User: Which surface of 8-amino-7-oxononanoate synthase from Mycobacterium does this nanobody cover?

Target: MNTTRGPDVIVPAAPRQRATGRPALVEHLRRLRENATLFASLAREAGIDARDSDANTIPCIVGSSITALRLSDALLRRGIYADPVLFPAVAEDQARLRFFVTSCHSFEQIRMMVNALAEELELLNGVRRALDLEPAGDEAGGLIHQPGADV

Starting nanobody: EVQLVESGGGVVQPGGSLRLSCAASGFTYDNGAMYWYRQAAGIERELIAAITYSGYKVYVDSVKGRFTISRDNSENTMYLQMNSLRAEDTGLYYCARPNRPYGPSDDYSDEDYSWGQGTLVTVSS

The predicted pose of the binder on its target:
């Protein structure tokens, strides 16, 4: 149950909506949009295909459905919930993770979330190389030699 | 120009320990993950451990609890502390790291990684 939430997702308390509460609500929405923009900007700087925000979620295209599921599980082990969206809701090569941001997230929390995604993508790719390599063939023939040798 | 140099291999009895080092130099992309692979005779190279720039660590099950990966980012050096060594740990140990950041859709090849020459670990009674 607790593992289904993103990292410290805090839904802003919604006191009774009175005229005196409108500036606070506007400020929460402004901070939310700023944080969503920050998340997307940091993700793109890291080479991640972050798409336009949908309210408080930022979809990041990660590739195959298997990749999205493995990333979601890996991020959850770090305490970060990211909602996978898979085939047939999207095309098979367009699987994505939706990240939740709040108006209460700090810059460092957003940076931590993006860095974790970038690191897990890197690790998954490194692990997948080892798991996906075929035992024989021209591609595997160079595994025990130094990369970058000319000829 | 880019170099990865492993050291610390040797001959050890079962139950013994070794500490491997991998010094990296010449990389433009110096904040990527680093990897330890090993290769036993007649077997393809296998990933055994990885560490990210921020220090997050992953291991294959066969070494978890016995091996500890670490890195010193200021010295661009990675380590592998190997405890409770077994005969099946015998092999050539390589370090590797990517030459550039990866995107999720990149095709991998050996040219996208730099590899060391390897350091030999022999566990024999």

Model: It lies mainly along the target helix that runs from acidic Glu119 and Glu122, past nonpolar Leu123 and Val127, to Arg129. The binder's CDR2 loop meets Glu119, CDR1 meets Glu122, and CDR3 reaches Arg129. Numbering is sequential along each chain and follows no antibody scheme. All structures here are computed, and each edit's effect is inferred from a prediction of the interface, not measured.

User: What happens in the first round, with K57Y+S109D?

Model: The binder's Lys57, in CDR2, has no lasting target contact, while Ser109, in CDR3, hydrogen-bonds through its backbone to target Arg129. The pair is predicted to improve binding and becomes the parent sequence, on which further edits build.

The binder shifts, and Tyr57 pairs its backbone with that of target Gln146, rests against Gln146 and Asp150, and hydrogen-bonds to Asp150. Binder Pro101 now meets target Ala46, while Asp109 has no steady partner. The tyrosine probably adds a foothold on the target's C-terminal loop, though this round cannot separate the edits.

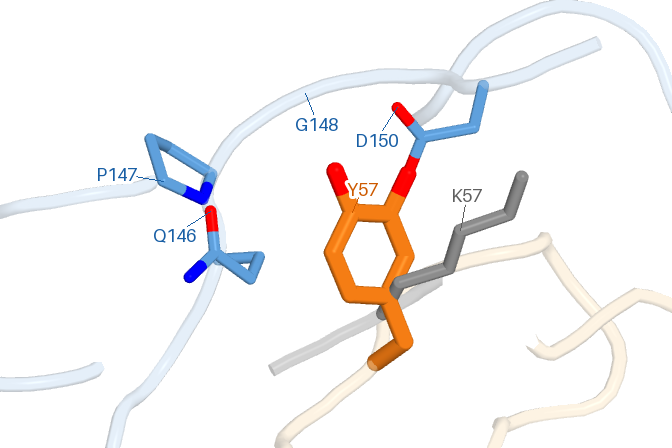
K57Y is shown near target Gln146 and Asp150, with the old side chain gray, the new one orange and target residues blue. These views use one predicted model apiece and draw its polar contacts as dashes; the text follows the consensus of the predictions, so the two can differ.

User: What about reversing just one, with Y57K?

Model: This removes the tyrosine lying against target Gln146 and Asp150. The modelled interaction gets weaker, so Tyr57 stays. The lysine finds no steady partner, and as the binder moves, its Val58 leaves target Ile144 and its Pro101 leaves Ala46. With Asp109 unchanged, this isolates a benefit of tyrosine, whose ring probably offers the loop a better surface than a flexible lysine does.

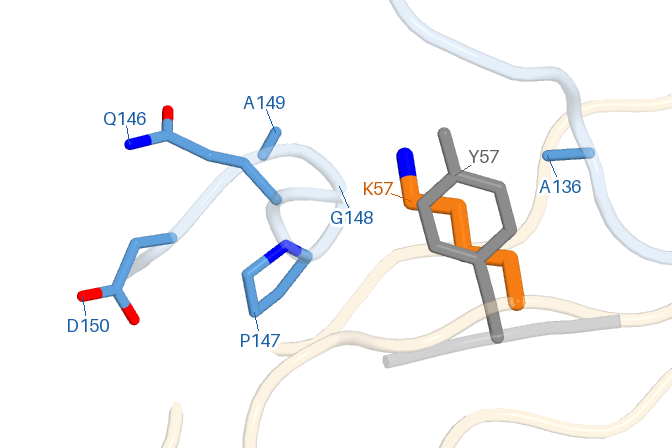
Y57K is shown beside the target stretch from Gln146 to Asp150.

User: How does P101A fare?

Model: Pro101, in the binder's CDR3, sits against target Ala46. Alanine is predicted to impair binding, and the parent sequence is unchanged. Ala101 only grazes Ala46, and binder Tyr108 replaces Tyr113 against target Arg129. Losing the proline ring may cost both contact and loop stiffness.

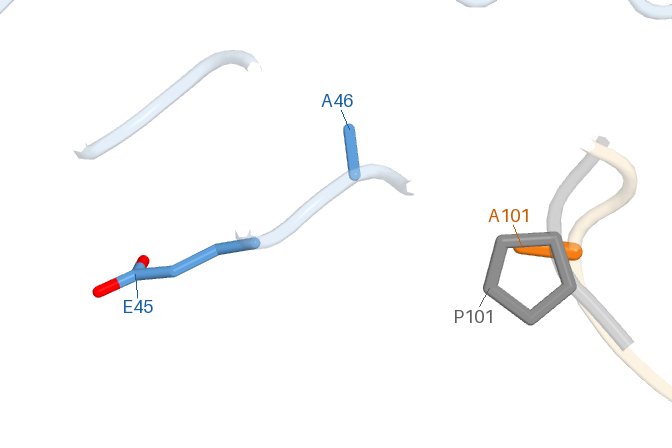
P101A is shown with target Glu45 and Ala46.

User: And P101A+P104S?

Model: Along with the proline at target Ala46, this replaces CDR3's Pro104, which rests on target Ile48 and Val62. The variant is predicted to bind more tightly and becomes the parent sequence.

Both new residues touch only lightly, Ala101 at target Ala46 and Glu122, and Ser104 at Gly47. The binder resettles, bringing its framework Arg45 and Trp115 onto target Leu133. Since P101A alone is unfavorable, P104S accounts for the gain in this background, perhaps by freeing the loop to adjust.

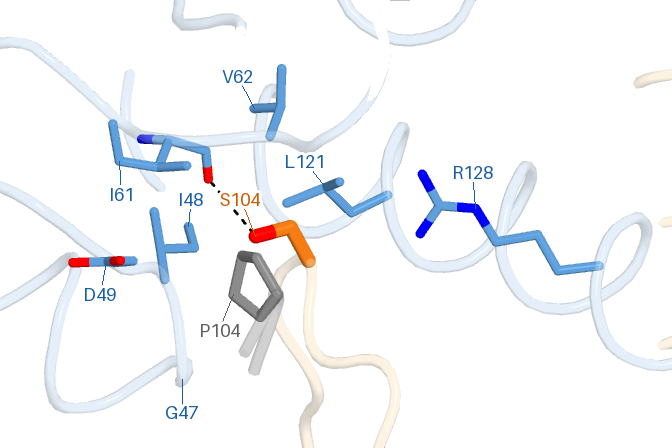
P104S is shown among target Gly47, Ile48, Val62 and Leu121.

User: What does I51V+Y56E do?

Model: In the binder's CDR2, Ile51 brushes target Leu123 and Tyr56 lies against target Arg78. The pair is predicted to be very harmful and is dropped. No reliable binding arrangement emerges, so there are no new contacts to read. Glutamate might seem a match for arginine, but the ring's flat surface may matter more, or the shorter Val51 may unsettle the loop.

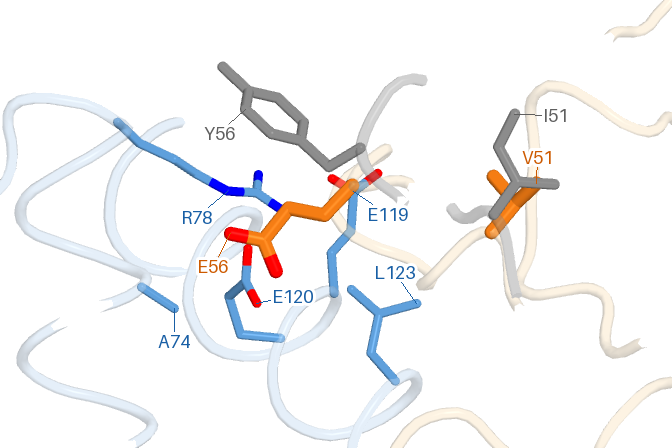
I51V+Y56E is laid onto the earlier design's pose, near target Arg78, Glu119, Glu120 and Leu123.

User: What comes of P98R?

Model: Pro98, early in the binder's CDR3, makes glancing contact with target Glu122. The modelled interaction gets much weaker, and proline stays. Arg98 lies against Glu122 without forming a salt bridge. The displaced binder gains some contacts but loses hydrogen bonds from its Tyr29 to Glu122 and from its Tyr37 to the backbone of target Gly126. Arginine's bulk probably outweighs its complementary charge.

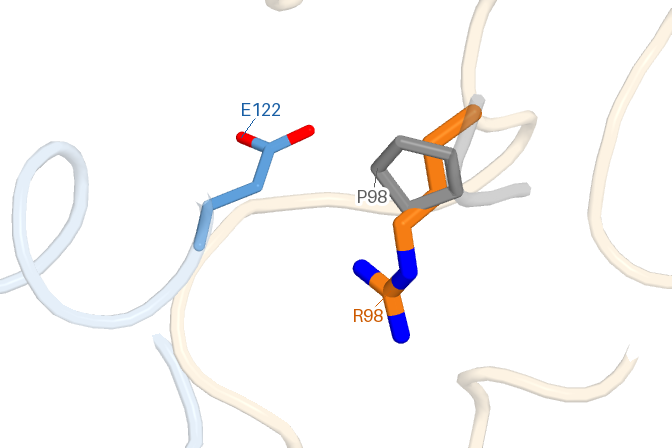
P98R is shown next to target Glu122.

User: What about S104A+D109S?

Model: In CDR3, Ser104 lightly touches target Gly47, and Asp109 lightly touches target Arg129. This variant is predicted to bind far more weakly and is set aside.

Ala104 settles on target Val62, while Ser109 still only skims Arg129. The binder shifts, its Tyr37 losing target Gly126 and Ala130, and its Glu46 approaching the like-charged target Glu134. Position 104 may prefer a hydroxyl to nonpolar alanine or proline, although D109S could share the blame.

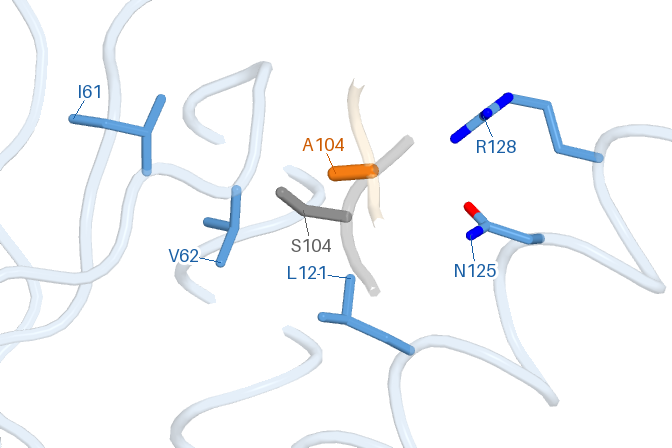
S104A is shown with target Ile61, Val62 and Leu121.

User: How does the round with A33V+Y108N go?

Model: Ala33, in CDR1, sits against target Glu122 and bonds to it through the backbone. Tyr108, in CDR3, skims target Asn125, Arg128, Arg129 and Asp132. The edits are predicted to impair binding severely, and neither is kept. The nanobody docks differently, with Val33 touching Glu122 but lacking the hydrogen bond, and Asn108 holding nothing steadily. A branched side chain at 33 may prevent the backbone's close approach.

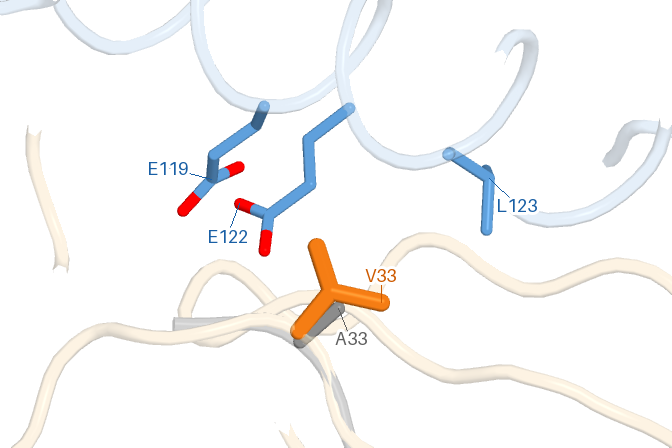
A33V is shown near target Glu119, Glu122 and Leu123, with the old binder laid onto the new pose.

User: And Y29N+Y108D?

Model: Binder Tyr29, in CDR1, leans on target Glu122 and hydrogen-bonds to it, while Tyr108 has its light contacts around target Arg129. The prediction is for weaker binding, so both tyrosines remain. Neither replacement keeps a steady contact, and binder Trp115 slips off target Leu133. The shorter side chains probably cannot span the gap.

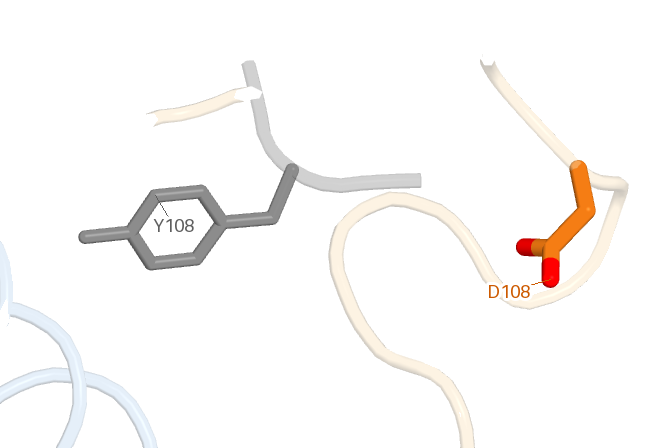
Y108D is shown with the old binder laid onto the new pose and no target residue close enough to draw.

User: What happens with A33K+S54Y?

Model: Binder Ala33 holds target Glu122, and Ser54, in CDR2, bonds to target Glu119 through both backbone and hydroxyl. The modelled interaction becomes far weaker, and the pair is discarded. The binder cannot be placed with confidence. Both edits put large side chains where small ones fit closely, so crowding is plausible at either site.

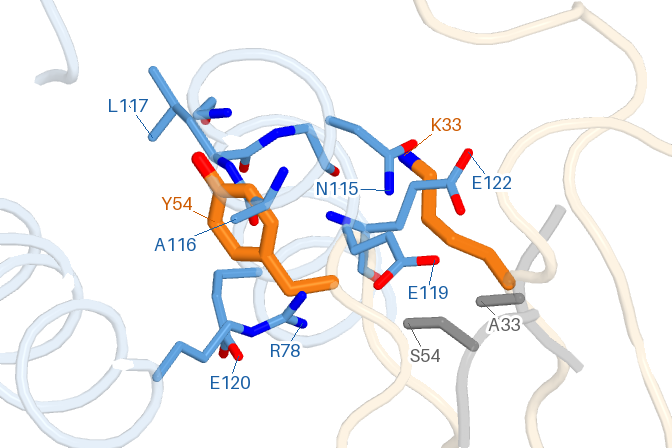
A33K+S54Y is laid onto the earlier design's pose, near target Arg78, Glu119 and Glu122.

User: What about Y29N+Y53R?

Model: Binder Tyr29 bonds to target Glu122, and Tyr53, in CDR2, just reaches target Glu119. Together the edits are predicted to be very harmful, leaving the parent sequence as it is. Asn29 loses Glu122, and Arg53 merely grazes Glu119. The binder's framework Tyr37 and Trp115 also lose contacts as it moves. The added positive charge apparently earns no salt bridge to offset these losses.

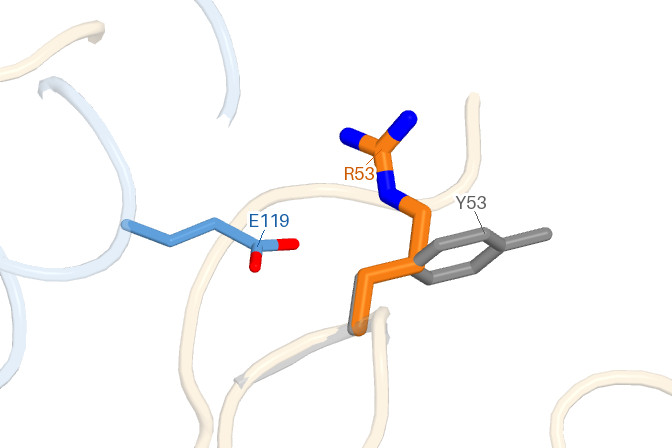
Y53R is shown by target Glu119, with the old binder laid onto the new pose.

User: What does Y102L do?

Model: Tyr102, in CDR3, loosely touches target Ala46, Leu121, Glu122 and Asn125. Leucine is predicted to be helpful and joins the parent sequence.

Leu102 itself makes only light contacts, but the binder adjusts. Its Ser104 gains a backbone-to-backbone hydrogen bond with target Gly47 and nestles against Leu121, while the backbone of its Tyr53 bonds to target Glu119. The benefit seems indirect, with a smaller side chain letting other residues seat more closely.

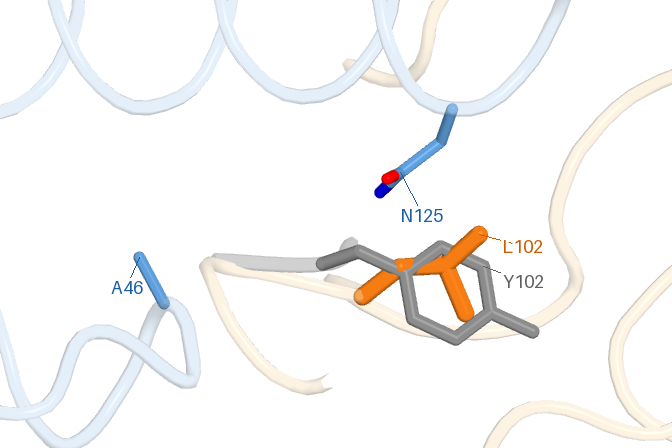
Y102L is shown with target Ala46 and Asn125.

User: How about Y56R+G103L?

Model: Binder Tyr56 now rests on target Arg78 and Ala149. Gly103, in CDR3, uses its backbone to bond with target Asn125 and the backbone of Ala46. Much weaker binding is predicted, so neither edit carries forward.

Arg56 forms a salt bridge with target Glu120, and Leu103 contacts a patch including target Ile48 and Leu121. However, position 103 loses its hydrogen bonds, as do binder Tyr37 and Tyr53, although residues 102 and 104 pick up Asn125. The new contacts may not repay the loss of glycine's close fit or tyrosine's ring.

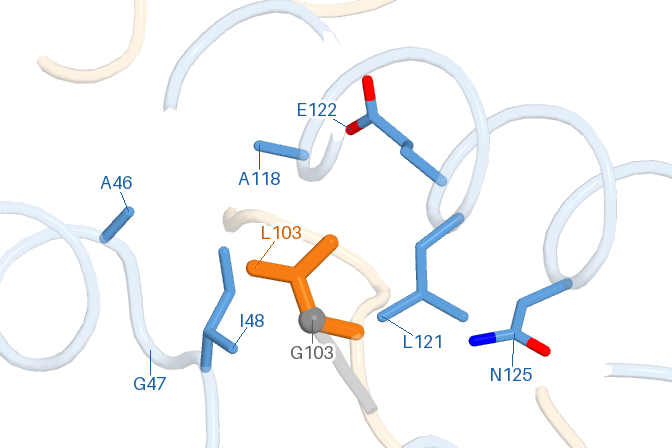
G103L is shown among target Ala46, Ile48, Leu121 and Asn125.

User: What comes of T52R+Y108F?

Model: Thr52, in CDR2, hydrogen-bonds to target Glu119 and touches Leu123. Binder Tyr108 now lies on target Arg129 and bonds to the backbones of Arg128 and Arg129. The pair is predicted to impair binding greatly and is not adopted. No dependable complex is obtained. Arginine may overfill the threonine's place, and phenylalanine lacks the bonding hydroxyl, but their shares are unknown.

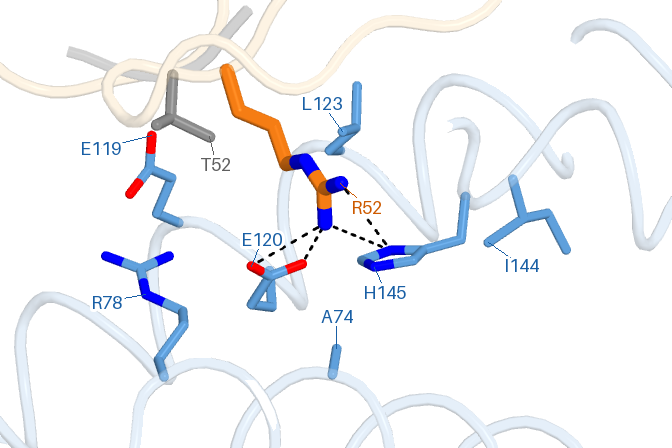
T52R is shown with target Arg78, Glu119, Glu120 and Leu123.

User: And A33H+S104L?

Model: Binder Ala33 sits at target Glu122. Binder Ser104 touches target Leu121 and bonds to the backbones of Gly47, Asp49 and Ile61. The modelled interaction weakens sharply, so both are retained. The variant has no trustworthy placement to inspect. Either larger residue could crowd its site, and leucine cannot supply serine's side-chain hydrogen bonds.

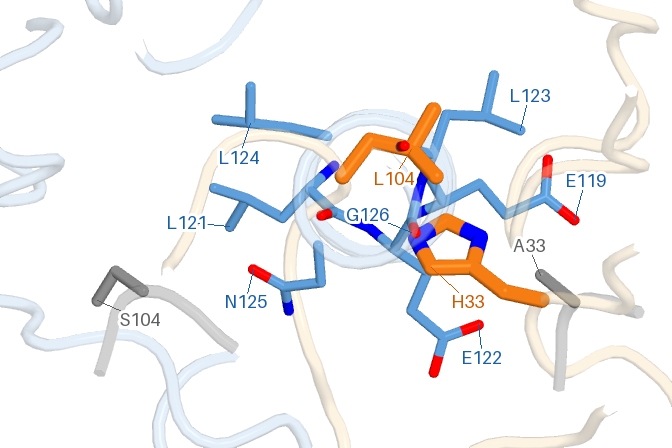
A33H+S104L is laid onto the earlier design's pose, near target Leu121, Glu122 and Asn125.

User: What happens with Y108Q+Y113D?

Model: Both CDR3 tyrosines lie against target Arg129, with Tyr108 also bonding to the backbone there. The variant is predicted to bind much more weakly and is dropped. Asp113 makes a salt bridge with Arg129, but Gln108 has no stable partner, and the shifted binder loses the hydrogen bonds of its Tyr29 and Tyr37. This arginine seems better served by aromatic neighbors than by another acid.

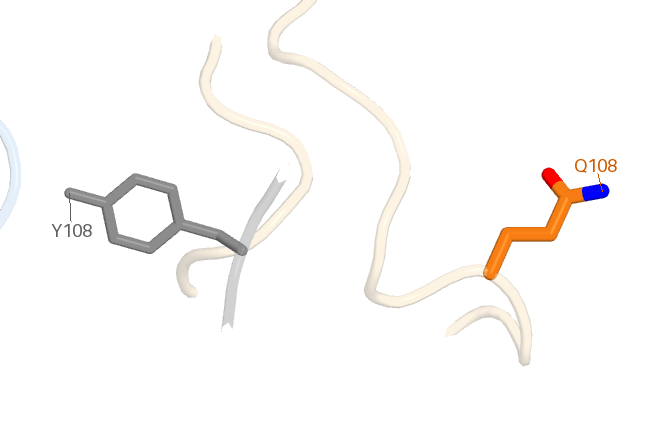
Y108Q is shown with the old binder laid onto the new pose, with no target residue near enough to appear.

User: How does S54N+Y56W fare?

Model: In CDR2, Ser54 bonds to target Glu119, and Tyr56 contacts target Arg78 and Ala149. The edits are predicted to be very harmful, and the parent sequence stands. Asn54 keeps the bonds to Glu119, and Trp56 keeps Arg78 but not Ala149. Binder Tyr53 loses its backbone bond to Glu119, and Tyr29 no longer rests on target Glu122. Extra bulk may disturb the fit, but these modest changes do not fully explain so large a drop.

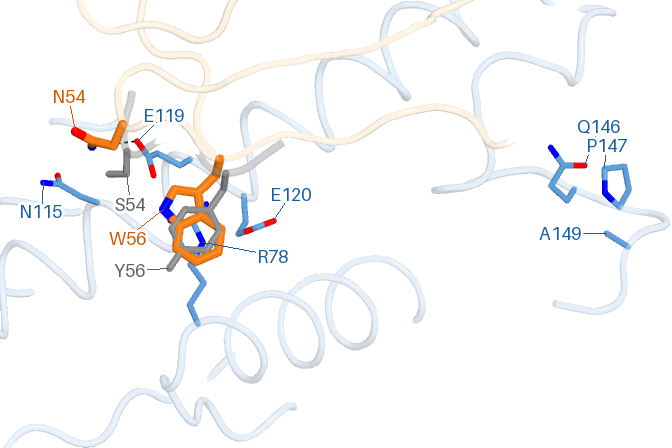
S54N+Y56W is shown with target Arg78, Glu119 and Ala149.

User: Which design comes out best overall?

Model: It carries K57Y+P101A+Y102L+P104S+S109D. It is predicted to bind far more tightly than the starting nanobody, with a confidently modelled interface.

Final sequence: EVQLVESGGGVVQPGGSLRLSCAASGFTYDNGAMYWYRQAAGIERELIAAITYSGYYVYVDSVKGRFTISRDNSENTMYLQMNSLRAEDTGLYYCARPNRALGSSDDYDDEDYSWGQGTLVTVSS

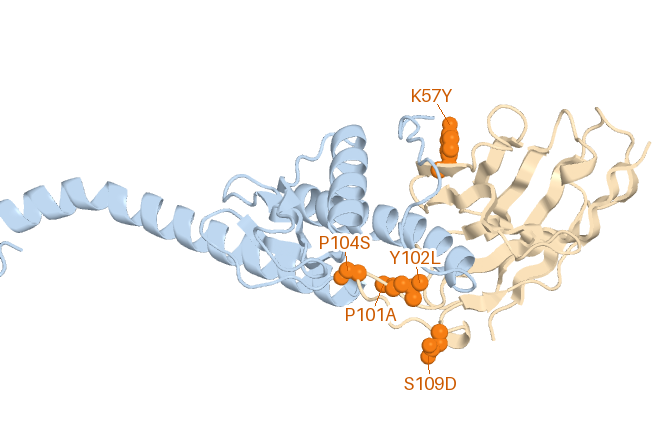
The whole final complex is shown with the target pale blue, the binder pale orange and side chains that differ from the start as orange spheres.

User: What does this target want from a binder?

Model: The predictions favor small residues that bring hydrogen-bonding groups close to the target helix: binder Thr52 and Ser54 at Glu119, and binder Ala33 at Glu122. Around them they favor binder tyrosines, with Tyr29 and Tyr35 at target Glu122, Tyr37 at Gly126, Tyr56 on Arg78, and tyrosine over lysine at 57. Target Arg129 is held by binder Tyr108, Tyr113 and Trp115, plus a salt bridge from Asp110. In CDR3, they favor leucine over tyrosine at 102, followed by Gly103 and a small, polar Ser104 to meet the target backbone around Ala46 and Gly47.

They disfavor bulk at binder positions 33, 52, 54, 98, 103 and 104, and trading interface tyrosines for shorter polar or charged residues, though much of that evidence comes from paired edits. Opposite charge alone is a poor guide here, since variants that gain a salt bridge while losing the close hydrogen-bonded fit are predicted to bind much more weakly.